The starting design is a nanobody that sits against a helical stretch of its target, a TNase-like domain-containing protein from a viral metagenome. Structures and outcomes here are computed predictions, and none has been measured. Residues are numbered sequentially along each chain, not by an antibody scheme.

Target: MYLLYFCFSIFVAEVLCRPRYFRPPKYLDTIKYDDCARFIPEIRYAKVVKVYDGDTITVACKYPIRGKQLYRFSVRLAGIDAPELNSNNSNERIHANVSRTNLQGLIFNETVSLENVRIEKYGRLLADVYFHDLHVNAWLLDNEYAIPYYGGKKQKIDYE

Starting nanobody: QVQLQESGGGLVQAGGSLRLSCAASGSISSIEATGWYRQAPGKEREFVAAIFRFGDTDYADSVKGRFTISRDNAKNTVYLQMNSLKPEDTAVYYCAVFLANPSFLRYWGQGTQVTVSS

The binder's Phe47, Phe52 and Phe98 gather around target Ile94, while its Phe54 rests on Thr101 and its Phe104 on His95 and Val98. Binder Glu32 and Arg53 hydrogen-bond to target Asn102, and binder Arg106 to Asn91. In CDR2, Asp56 and Asp58 form salt bridges with the target's Arg100 and Arg93.

The first trial swaps Phe98 to Trp in CDR3, and the design ranks better. The larger ring stays against target Ile94 and adds a hydrogen bond to Asn91, plausibly through the indole NH that phenylalanine lacks. Binder Tyr37 also gains a hydrogen bond to target Ser90. This variant becomes the current lead.

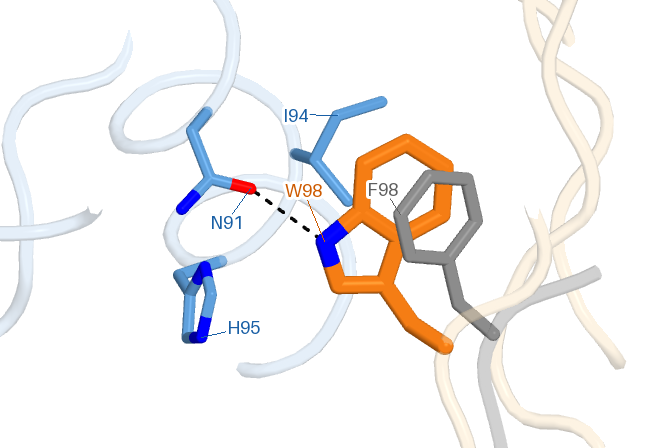
Phe98 to Trp beside target Asn91, Ile94 and His95, with the old side chain gray, the new one orange and target residues blue. The close-ups each come from a single predicted structure, whose polar contacts are dashed; only those that persist from model to model count as bonds in the text.

Swapping Asp56 to Asn and Asp58 to Lys in CDR2 is computed to be strongly unfavorable. The variant has no reliable placement on the target. Asp56 had paired with target Arg100, and Asp58 lay near Arg93, so turning these acids neutral and positive may create a charge mismatch.

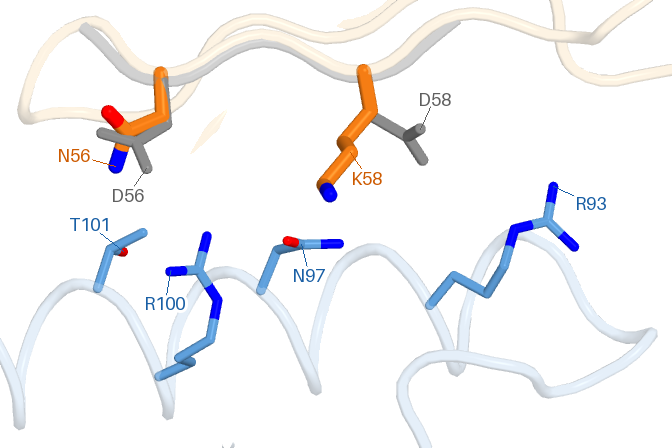
Asp56 to Asn and Asp58 to Lys, overlaid on the earlier pose near target Arg93 and Arg100.

With Trp98 to Val and Asn101 to Lys, both in CDR3, the design ranks worse. Valine only grazes target Ile94 and cannot hydrogen-bond to Asn91, while lysine gives up the contact with target Asn143. Binder Tyr37 also leaves Ser90. Either swap could be responsible.

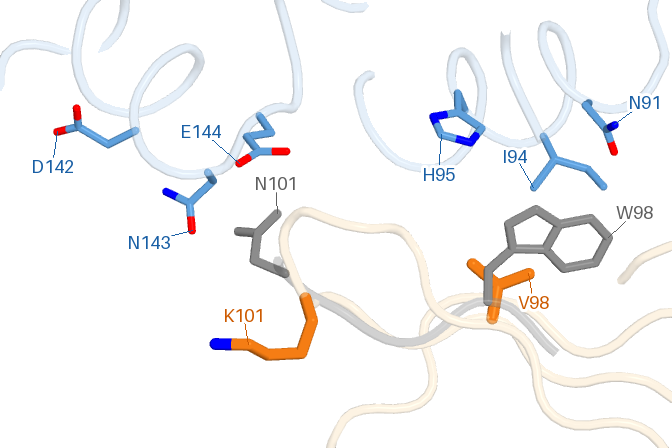
Trp98 to Val and Asn101 to Lys near target Asn91, Ile94 and Asn143.

Phe52 to Trp and Phe54 to Tyr, in CDR2, are together predicted to destabilize the complex greatly. The original rings cover the target helix from Ile94 to Asn102, and the variant's pose is uncertain. Staying aromatic is apparently not enough.

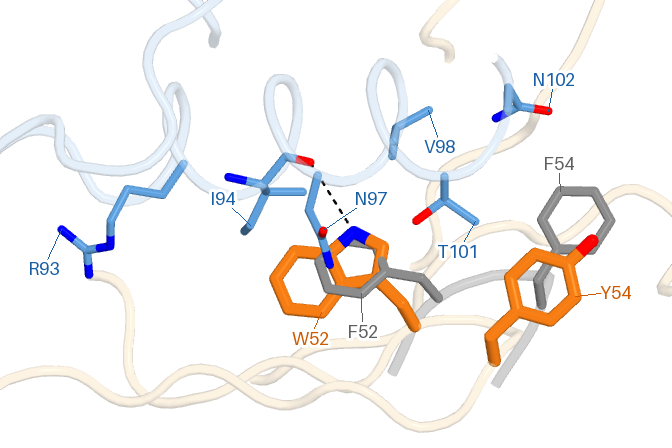
Phe52 to Trp and Phe54 to Tyr along target Ile94, Val98 and Thr101.

A trial combining Asp56 to Glu, Asp58 to Gly, Asn101 to Pro and Pro102 to Leu is computed to be favorable. In CDR2, the longer Glu56 trades the salt bridge with target Arg100 for a hydrogen bond to Gln104, and Gly58 removes a side chain that made only marginal contact. In CDR3, Pro101 and Leu102 merely brush target Glu144. These contacts do not clearly explain the gain, and all four swaps enter the current lead together.

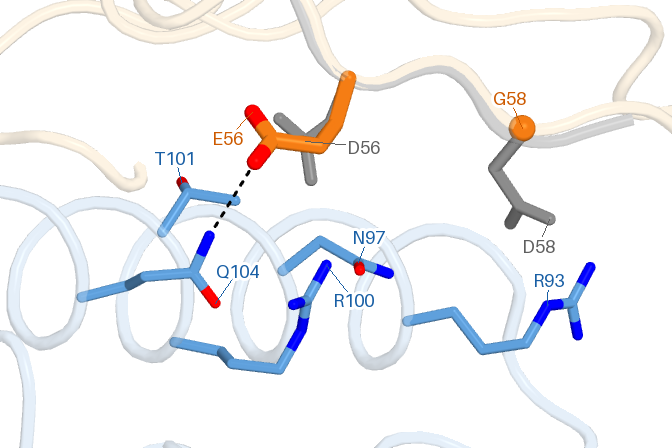
Asp56 to Glu and Asp58 to Gly near target Arg93, Arg100 and Gln104.

The design ranks far worse with Phe52 to Trp, Phe54 to His, Glu56 to Thr and Phe104 to Lys. No dependable pose emerges. The CDR2 swaps alter much of the surface that meets the target helix, whereas binder Phe104 had only skimmed Glu144.

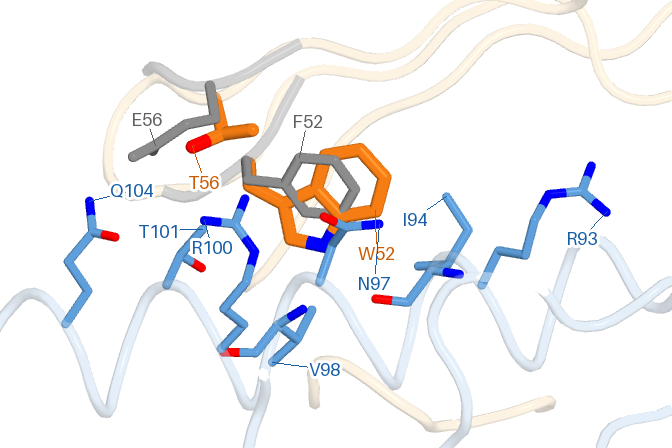
Phe52 to Trp and Glu56 to Thr, overlaid on the earlier pose by target Ile94, Val98 and Gln104.

Glu32 to Asp, alone in CDR1, is computed to be highly unfavorable. Aspartate keeps the hydrogen bonds to target Asn102 and Tyr145, so local contacts do not explain the drop. Farther away, binder Trp98 loses its bond to Asn91 and Tyr37 moves from Ser90 to Asn91. The shorter side chain may pull the binder out of position.

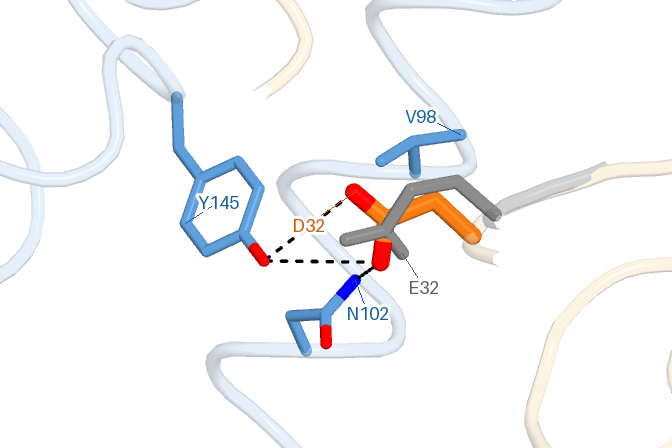
Glu32 to Asp among target Val98, Asn102 and Tyr145.

Combining Glu32 to Val with the CDR2 swaps Ala50 to Val, Phe54 to Leu and Glu56 to Phe is predicted to destabilize the complex severely. The binder's position becomes unclear. Hydrophobic side chains cannot replace the glutamates' hydrogen bonds to target Asn102, Tyr145 and Gln104, which is one possible cause.

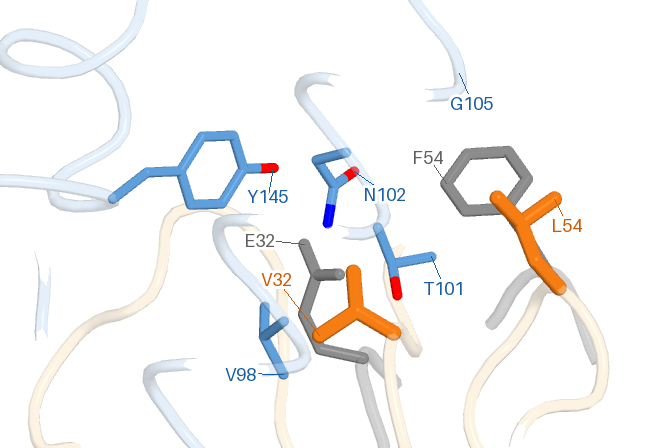
Glu32 to Val and Phe54 to Leu near target Thr101, Asn102 and Tyr145.

Ala50 to Ile, Phe52 to Asn, Phe104 to Tyr and Arg106 to Glu yield a design that ranks much worse. It cannot be placed with confidence. Asn52 removes the CDR2 ring from target Ile94 and Val98, and Glu106 reverses a CDR3 charge near target Glu160. Both are plausible liabilities.

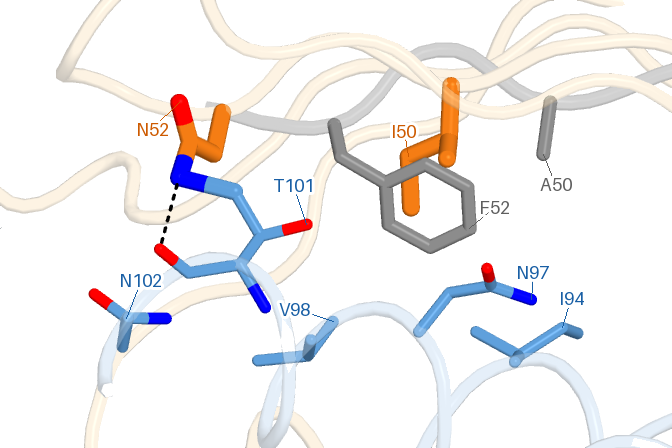
Ala50 to Ile and Phe52 to Asn beside target Ile94, Asn97 and Val98.

On its own, Phe52 to Leu ranks far worse. Although leucine is also hydrophobic, no trustworthy pose remains. This suggests that the patch formed by target Ile94, Asn97 and Val98 needs the particular size and flat shape of phenylalanine.

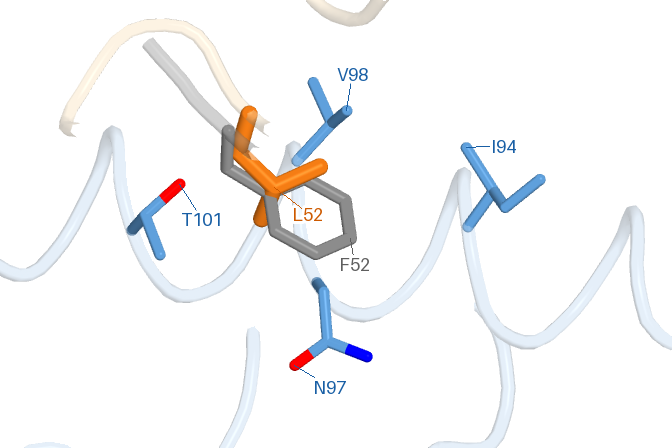
Phe52 to Leu against target Ile94, Asn97 and Val98.

Across the three CDRs, Glu32 to Ile, Phe54 to Tyr, Glu56 to Ser and Ser103 to Trp are computed to be very unfavorable. The arrangement of the complex is uncertain. Both hydrogen-bonding glutamates are gone, and a bulky ring replaces a serine near target Glu144, so the cause cannot be separated out.

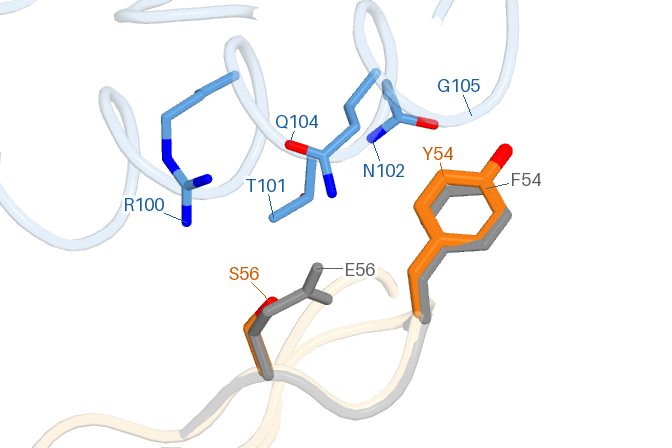
Phe54 to Tyr and Glu56 to Ser, overlaid on the earlier pose near target Thr101, Asn102 and Gln104.

The single swap Phe54 to Pro is predicted to destabilize the complex substantially. Proline still touches target Thr101 but no longer reaches Asn102, and its rigid backbone may distort CDR2. New contacts from binder Phe104 to target Ile157 and Tyr159 do not make up the loss.

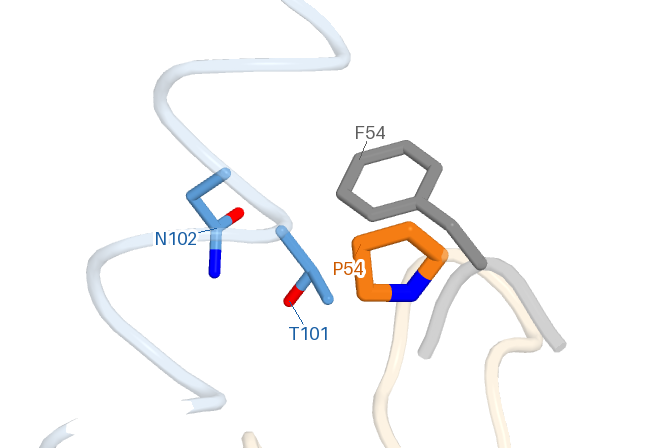
Phe54 to Pro beside target Thr101 and Asn102.

Pairing Phe52 to Asn with Arg106 to Lys ranks far below the current lead. The pose is unreliable. Lysine keeps the charge of an arginine that hydrogen-bonded to target Asn91 and the Glu160 backbone. Given the leucine result at position 52, losing that ring is the likelier cause.

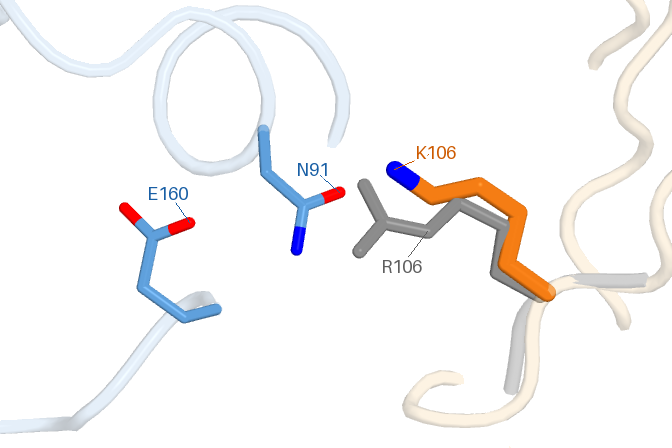
Arg106 to Lys, overlaid on the earlier pose near target Asn91 and Glu160.

Glu56 to Tyr, made alone, is computed to be strongly unfavorable. The variant finds no convincing position. Glutamate had rested on target Thr101 and bonded to Gln104, close to Arg100, and a large neutral ring probably suits this polar site poorly.

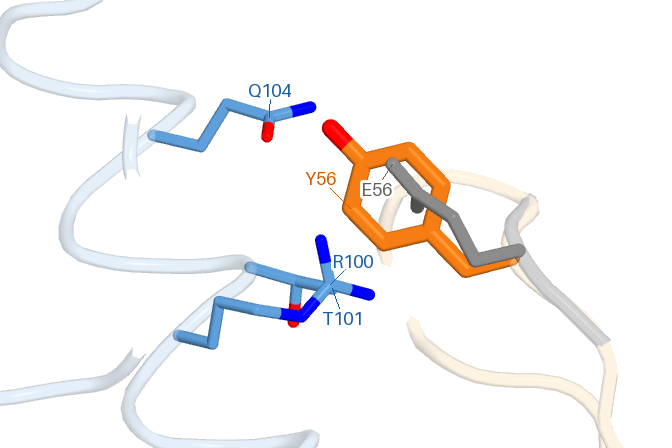
Glu56 to Tyr, overlaid on the earlier pose by target Arg100, Thr101 and Gln104.

Phe54 to Leu in CDR2 and Phe104 to Leu in CDR3 are predicted to stabilize the complex. Leu54 touches the helix more lightly than the ring did. Binder Leu104, however, nestles against target Ile157 and Tyr159, its backbone bonds to Asn91, and the neighboring Ser103 backbone bonds to His95. Binder Glu56 shifts from Gln104 back to Arg100. A better-seated CDR3 may explain the gain, though neither swap is tested alone. Both join the current lead.

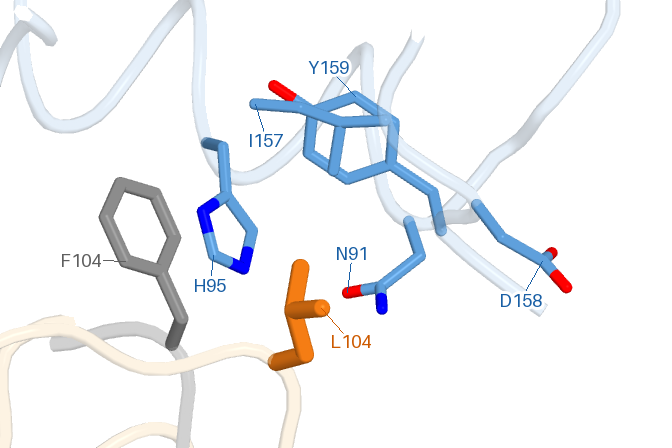
Phe104 to Leu, with the old binder overlaid on the new pose, near target Asn91, His95, Ile157 and Tyr159.

Reverting Leu54 to Phe, Glu56 to Asp and Trp98 to Phe, along with Leu105 to Val in CDR3, ranks much worse. Asp56 keeps the salt bridge to target Arg100, Phe54 regains its packing, and Val105 makes no lasting contact. Phe98 cannot bond to target Asn91, and binder Tyr37 leaves Ser90. This mirrors the first trial, although position 98 may not be the only cause.

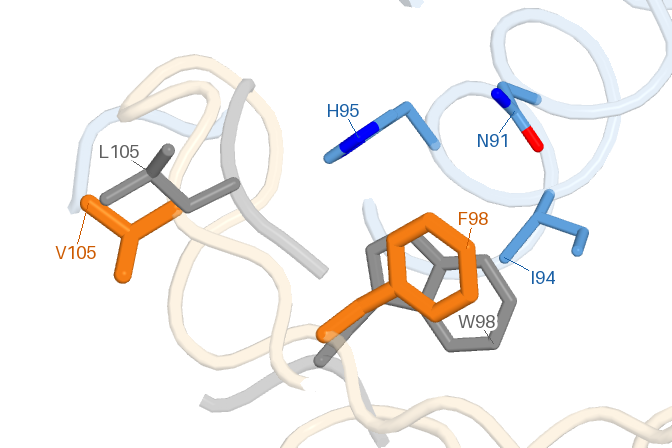
Trp98 to Phe and Leu105 to Val near target Asn91, Ile94 and His95.

The best design overall carries Leu54, Glu56, Gly58, Trp98, Pro101, Leu102 and Leu104. It ranks far better than the start, and its interface is predicted with confidence.

Final nanobody: QVQLQESGGGLVQAGGSLRLSCAASGSISSIEATGWYRQAPGKEREFVAAIFRLGETGYADSVKGRFTISRDNAKNTVYLQMNSLKPEDTAVYYCAVWLAPLSLLRYWGQGTQVTVSS

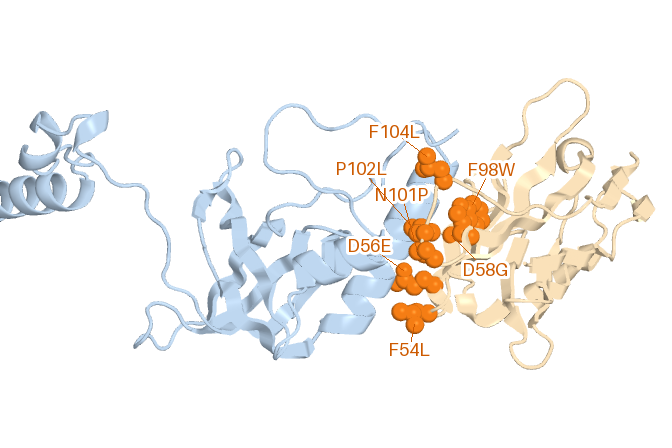
The whole final complex, with the target pale blue, the binder pale orange and side chains that differ from the start as orange spheres.

For this target, the predictions favor a binder that covers Ile94 and Val98 with closely fitted hydrophobic side chains and hydrogen-bonds around them. They favor phenylalanine at binder position 52, tryptophan at 98 to reach Asn91, and the full length of Glu32 to meet Asn102 and Tyr145. Position 56 suits an acid near target Arg100, while 54 accepts phenylalanine or leucine. In CDR3, the best design sets Leu102 against target His95 and Val98, and Leu104 against Ile157 and Tyr159. The framework contributes Phe47 on Ile94 and a bond from Tyr37 to Ser90, whose loss repeatedly accompanies poorer designs. The predictions argue against replacing Phe52, shortening Glu32, placing proline at 54 or putting an aromatic ring at 56.